# Fitting a nanobody to a greasy, charged helical face

A surface that mixes leucine and valine with glutamate asks two things of a binder: cover the hydrocarbon, and avoid stranding charged groups without water or a partner. That is the problem at this largely helical site on a DUF86 domain-containing protein from Methylocystaceae.

The target: MRRKTPLAPVGHMLESAVLALSYVEGMSKDDFVADRRTRQAVVMNLLIIGEMAGRLARDHNEFCAKYPDAPWLKMTSMRNRIAHGYFELDLDIVWDTVNYSLPELIAFLEPIHKELLRQDSRC

The starting nanobody: EVQLVESGGGLVEAGGSLRLSCVASGLELFLYNMAWFRQVPGQEREFVSHITAGGGRTYYADSVKGRFTISRDNAKNAMYLQMNELKPDDTAVYYCAAVHVTIRSGYYDEADYFWGQGTQVTVSS

Residues are numbered sequentially along each chain, without an antibody numbering scheme. Every substitution is in the binder, and each mutant is built on the running best, initially the starting nanobody. All structures and changes in binding are computed, not measured.

## T102S

Grafting T102S onto the running best loosens its predicted grip on the target. The binder's T102, in CDR3, rests against target P103 and I106, and the serine mutant cannot be placed reliably. Serine keeps the hydroxyl but lacks the methyl group, which probably suits this nonpolar patch.

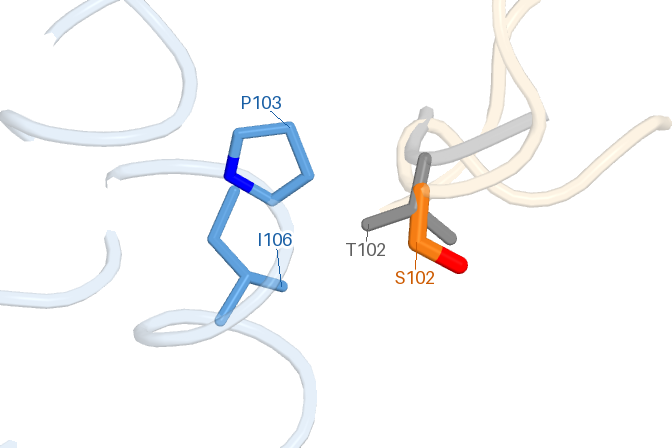
T102S near target P103 and I106, with the old side chain in gray, the new one in orange and target residues in blue. Each close-up shows one of several predicted models, with close polar atoms joined by dashes; the description keeps to bonds found in a majority of the models.

## A53N and T102D

With A53N and T102D in place, the binder is expected to bind much worse. Its A53, in CDR2, only grazes target V18 and S22, and the mutant has no dependable pose. Aspartate would bring charge to the nonpolar patch beside binder position 102, a plausible cost, though asparagine may contribute too.

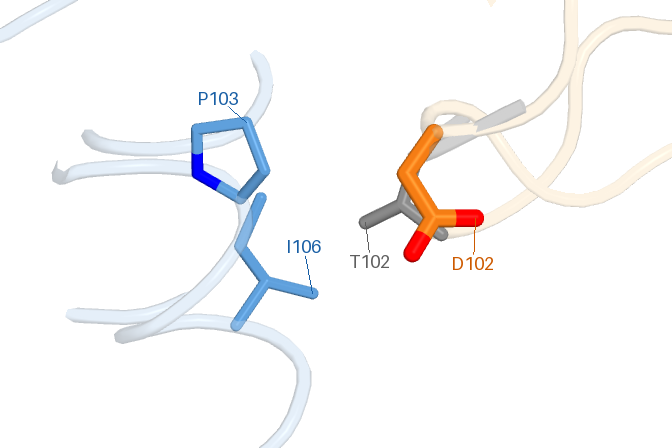
T102D, laid onto the earlier design's pose, near target P103 and I106.

## L31Q

Engineered into the running best, L31Q sharply weakens predicted binding. The binder's L31, in CDR1, lies against target E110, while the glutamine mutant's position is uncertain. Glutamate has a hydrocarbon stem, and leucine may cover it better than a polar amide does.

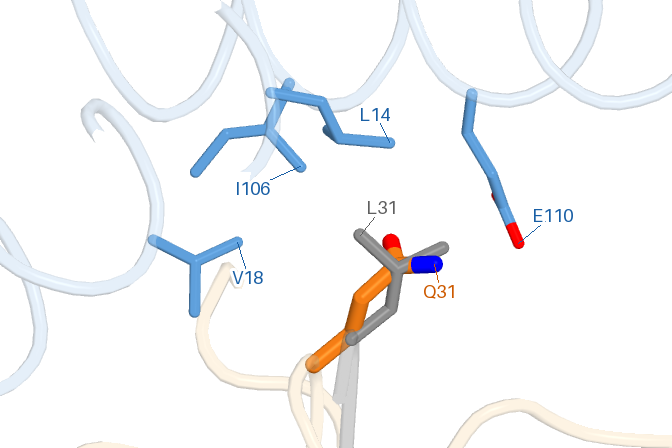
L31Q among target L14, V18, I106 and E110.

## A53L and S105D

Adding A53L and S105D greatly loosens the modelled grip. The binder's S105, in CDR3, hydrogen-bonds to target E25, so aspartate could turn an attraction into a repulsion. Leucine might also crowd the spot where alanine skims target V18 and S22. No reliable pose emerges, and the two effects cannot be separated.

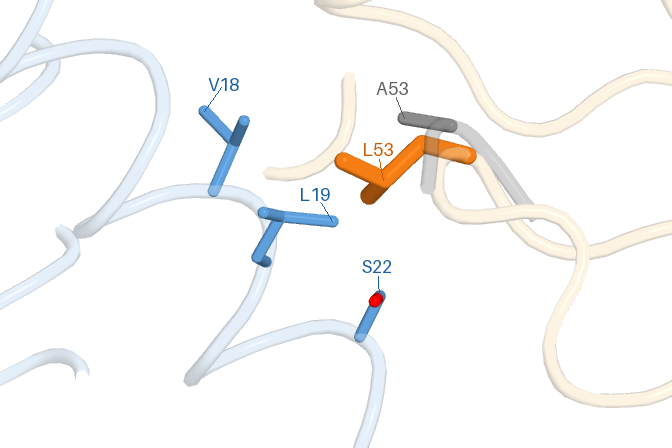
A53L near target V18, L19 and S22.

## R104Q

With R104Q, the binder is predicted to bind worse. Its R104, in CDR3, only brushes target N99 and Y100, yet the glutamine mutant has no trustworthy pose. Such faint contacts do not explain the loss.

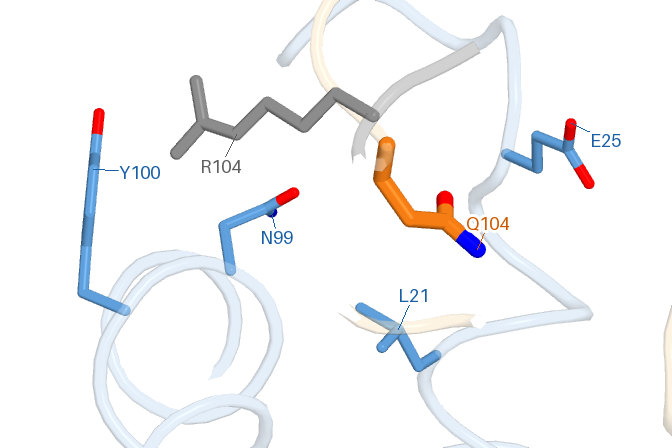
R104Q near target L21, E25, N99 and Y100.

## F30Y and G54T

Introduced together, F30Y and G54T weaken predicted binding substantially. The binder's F30, in CDR1, leans on target L14, and its G54 backbone hydrogen-bonds to target S22. The mutant cannot be positioned with confidence. Tyrosine may push a hydroxyl into a greasy contact, or threonine may restrict a loop that needs glycine's freedom.

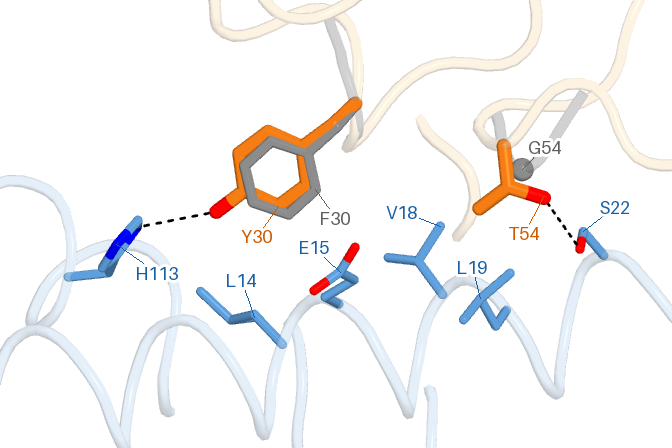
F30Y and G54T with target L14, E15, V18, L19, S22 and H113.

## V101I

Grafting on V101I leaves the predicted grip about the same. Both side chains sit against target L21, so this CDR3 position appears to have room for an extra carbon. Binder T52 and S105 lose contact with target E25, without an evident net penalty. The running best keeps valine.

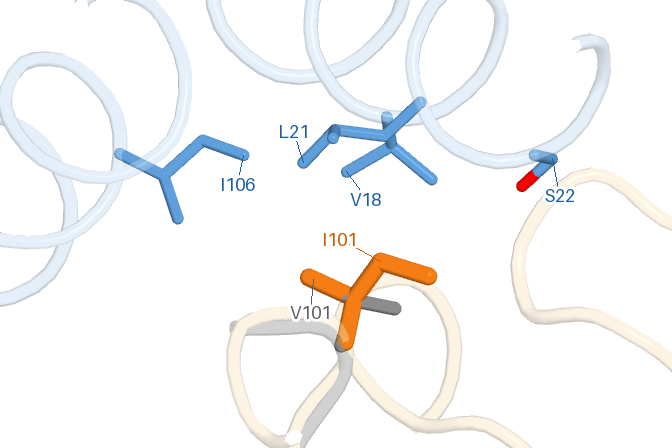
V101I among target V18, L21, S22 and I106.

## T52R

With T52R in place, the binder is expected to bind better. Threonine at this CDR2 position simply touches target E25. Arginine keeps that contact, forms a salt bridge with the same glutamate and hydrogen-bonds to the backbone of target S22. Its reach and positive charge likely account for the gain, although binder L31 also picks up target L14. This mutant becomes the running best.

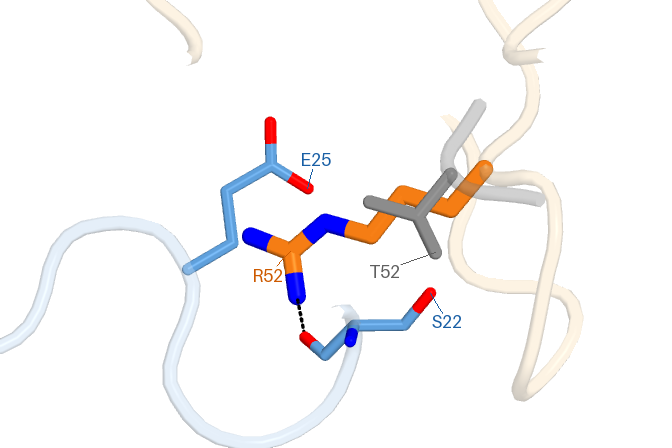
T52R beside target S22 and E25.

## H100L and T102S

Engineered into the running best, H100L and T102S loosen predicted binding. In CDR3, leucine trades histidine's hydrogen bond to target E110 for packing against target I106, A107 and E110. Serine keeps target P103 but loses I106.

Binder Y32 and V101 step in at target E110 and I106, respectively, but hydrogen bonds vanish between binder E28 and target H113, and from binder R52 and G54 to target S22. Since T102S is also unfavorable alone, leucine's own effect is unclear.

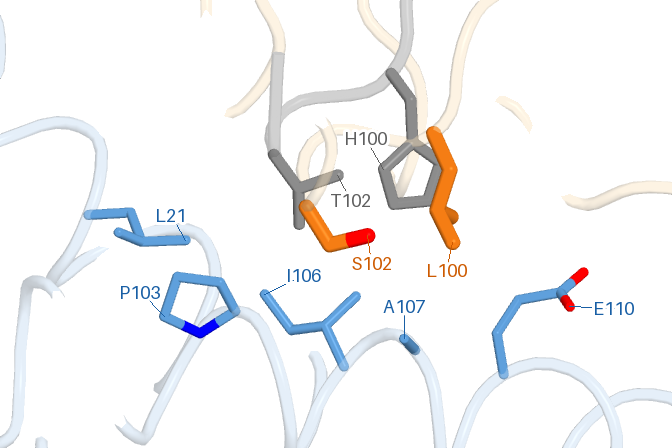
H100L and T102S with target L21, P103, I106, A107 and E110.

## G55D and S105N

Adding G55D and S105N improves the modelled grip. The binder's G55, in CDR2, hardly reaches target L19 and Y23. Aspartate settles against target S22 and Y23, and its backbone hydrogen-bonds to S22 as binder G54 gives up that role. Asparagine loses serine's hold on target E25 and finds no lasting partner. The contacts point toward filling binder position 55, without isolating it. Both substitutions carry forward.

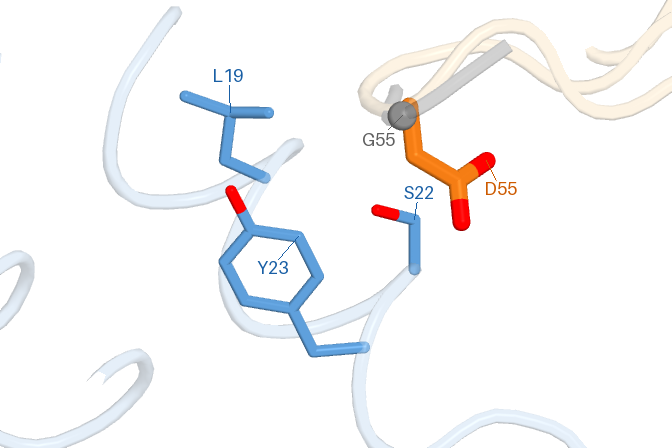
G55D beside target L19, S22 and Y23.

## V101A

With V101A, the binder is predicted to bind about as well. Valine now rests on target V18, whereas alanine only skims target V18 and L21. Together with the isoleucine result, this suggests some latitude in side-chain size here. Valine stays.

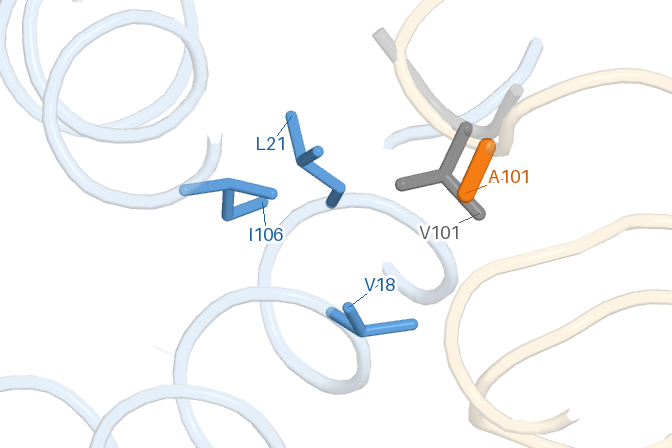
V101A near target V18, L21 and I106.

## L27Q and R104Y

Built into the running best, L27Q and R104Y markedly weaken predicted binding. Binder position 27, in CDR1, stays at the fringe near target K114. The binder's R104, however, now lies along target L21 and hydrogen-bonds to target N99, and tyrosine exchanges both for contact with target E25. Losing arginine is the likelier cause, though glutamine could disturb its own loop.

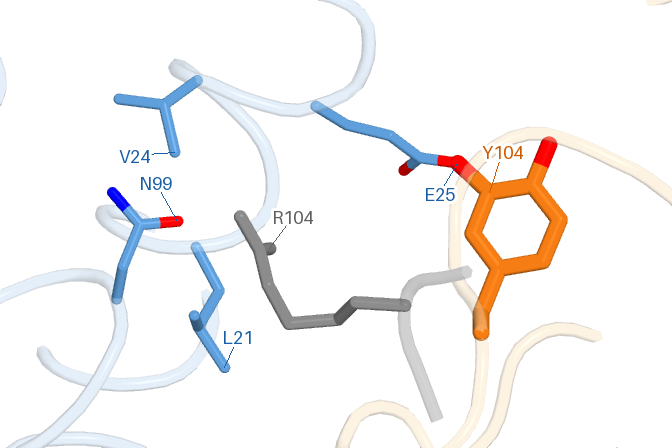
R104Y among target L21, V24, E25 and N99.

## F30L and D55G

Grafting on F30L and D55G loosens the predicted grip considerably. The binder's F30 spans target L14, E15 and H113, while the smaller leucine merely grazes target L14 and V18. Returning to glycine removes the backbone hydrogen bond to target S22 and the packing against target S22 and Y23. Both substitutions strip away contact, so either could be responsible.

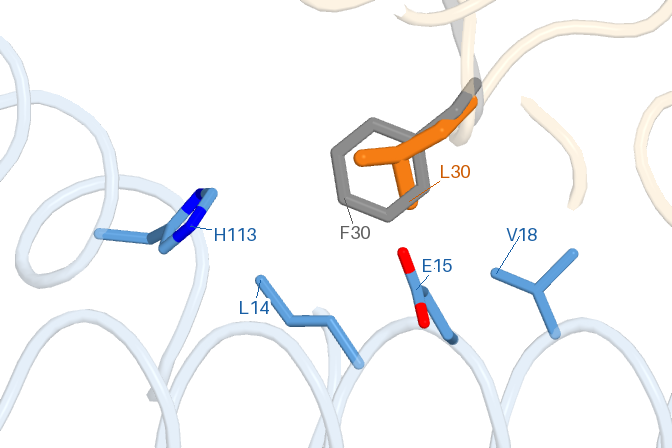
F30L near target L14, E15, V18 and H113.

## D55L and D112Y

With D55L and D112Y in place, the binder is expected to bind better. Leucine retains aspartate's contacts with target S22 and Y23, including the backbone hydrogen bond, and extends to target L19, a natural hydrophobic partner. Binder A53 and R57 gain hydrogen bonds to target S22, while binder R104 slips off target L21.

Binder position 112, in CDR3, has no steady target contact before or after. Leucine is thus the more obvious contributor, though tyrosine could act indirectly. Both join the running best.

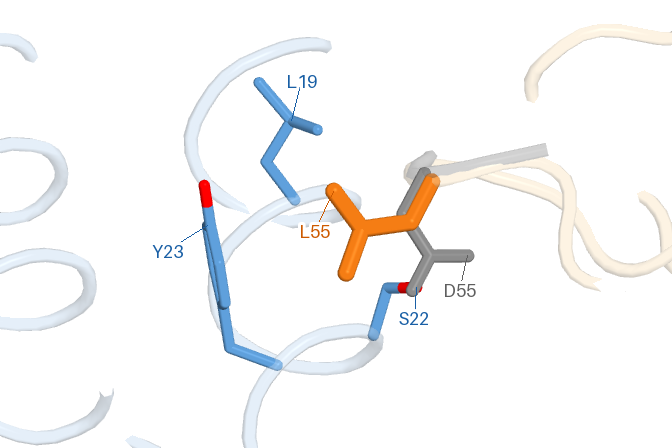
D55L beside target L19, S22 and Y23.

## E28R and R104Y

Introduced together, E28R and R104Y sharply reduce predicted binding. The binder's E28, in CDR1, hydrogen-bonds to target H113 and rests against it and target L117. Arginine reverses the charge near target K114, which may be repulsive. The mutant also gives up binder R104, now only lightly engaged, and has no reliable pose to help apportion the loss.

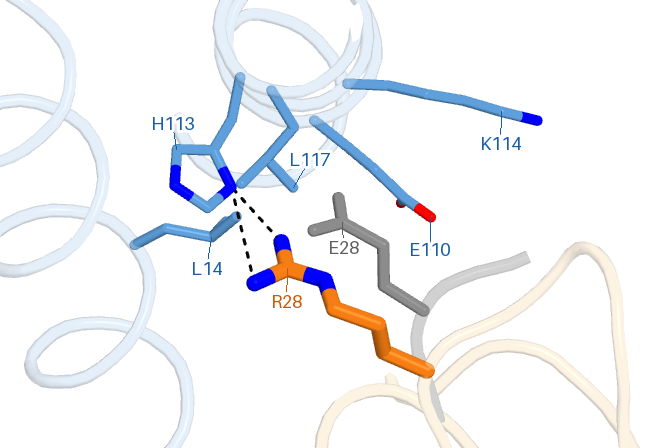
E28R near target L14, E110, H113, K114 and L117.

## G26H and Y32W

Adding G26H and Y32W greatly loosens the modelled grip. In CDR1, the G26 backbone hydrogen-bonds to target K114, a bond the histidine mutant lacks. Tryptophan, like tyrosine, only brushes target E110, though binder H100 gains packing there. The loop may need glycine's flexibility, but the bulkier tryptophan cannot be ruled out.

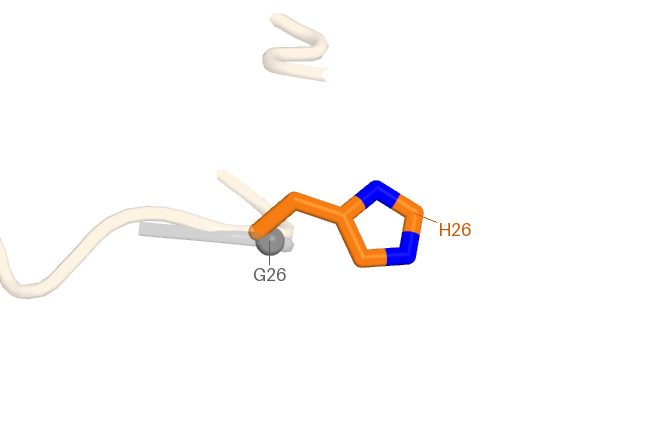
G26H, with no target residue close enough to be drawn.

## L55I and H100P

With L55I and H100P, the binder is predicted to bind worse. Isoleucine keeps target Y23 and the backbone hydrogen bond to target S22, but loses packing against target L19 and S22, perhaps because it branches closer to the backbone. Binder A53 also loses its bond to target S22.

Proline abandons histidine's hydrogen bond to target E110. Binder Y32 takes up that glutamate and binder V101 reaches target I106, apparently without making up for the combined losses.

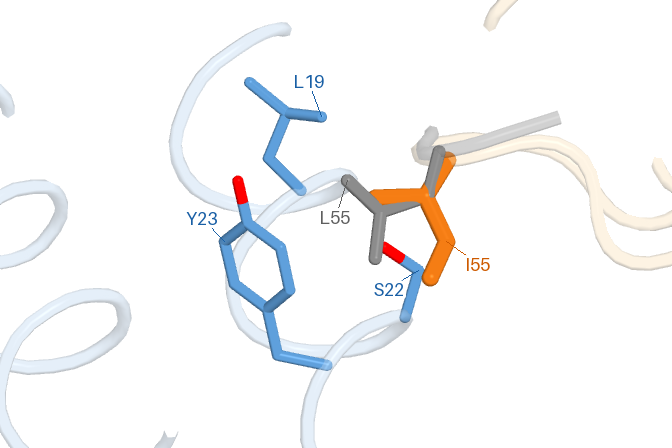
L55I beside target L19, S22 and Y23.

## R104W

Engineered into the running best, R104W weakens predicted binding dramatically. Arginine makes only glancing contact with target L21, V24 and N99, yet the tryptophan mutant cannot be placed reliably. The contacts offer little explanation. Glutamine and the tyrosine-containing pairs fare poorly too, so arginine's charge or its effect on loop shape may matter.

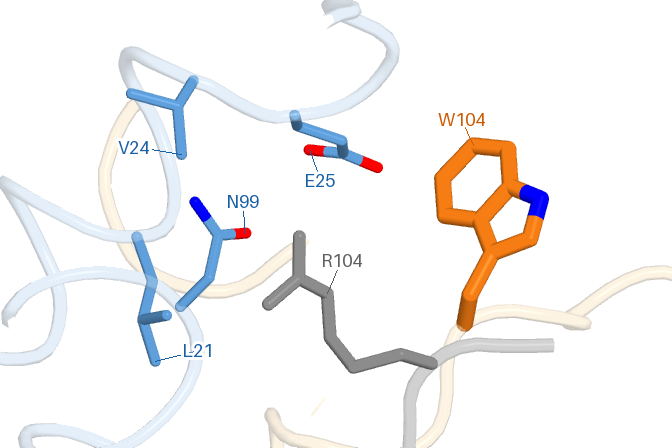
R104W near target L21, V24, E25 and N99.

## What this target wants

The best design carries T52R, G55L, S105N and D112Y. It is predicted to bind far better than the starting nanobody, with a confidently modelled interface.

Its sequence: EVQLVESGGGLVEAGGSLRLSCVASGLELFLYNMAWFRQVPGQEREFVSHIRAGLGRTYYADSVKGRFTISRDNAKNAMYLQMNELKPDDTAVYYCAAVHVTIRNGYYDEAYYFWGQGTQVTVSS

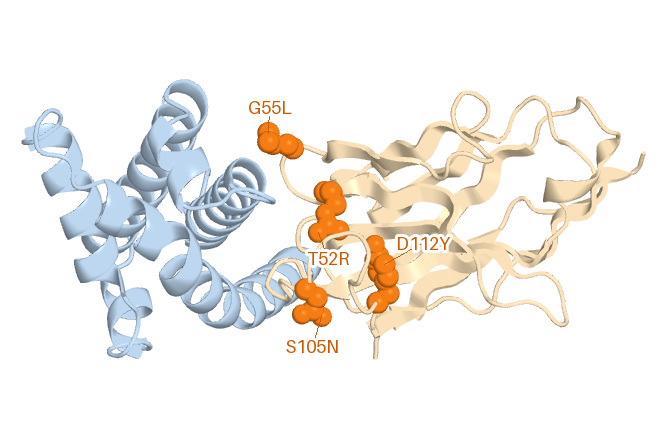
The final complex, with the target in pale blue, the binder in pale orange and side chains that differ from the start as orange spheres.

In CDR2, the predictions favor a long, positive side chain at binder position 52 to pair with target E25, and leucine at 55 to cover target L19, S22 and Y23. Hydrogen bonds from binder A53, L55 and R57 converge on target S22.

In CDR1, they favor hydrophobic F30 and L31 over target L14, with L31 also covering target E110. Binder G26 and E28 supply hydrogen bonds to target K114 and H113, respectively, although they and F30 are tested only in paired substitutions.

In CDR3, they favor keeping H100 as a partner for target E110, T102 against target P103 and I106, and R104 despite its sparse contacts. Binder position 101 accepts alanine, valine or isoleucine.

The predictions argue against a polar amide at binder position 31, trimming the methyl from 102, and replacing arginine at 104 with an amide or a ring. Less directly, they discourage acids at 102 or 105, a positive charge at 28, and a return to glycine at 55.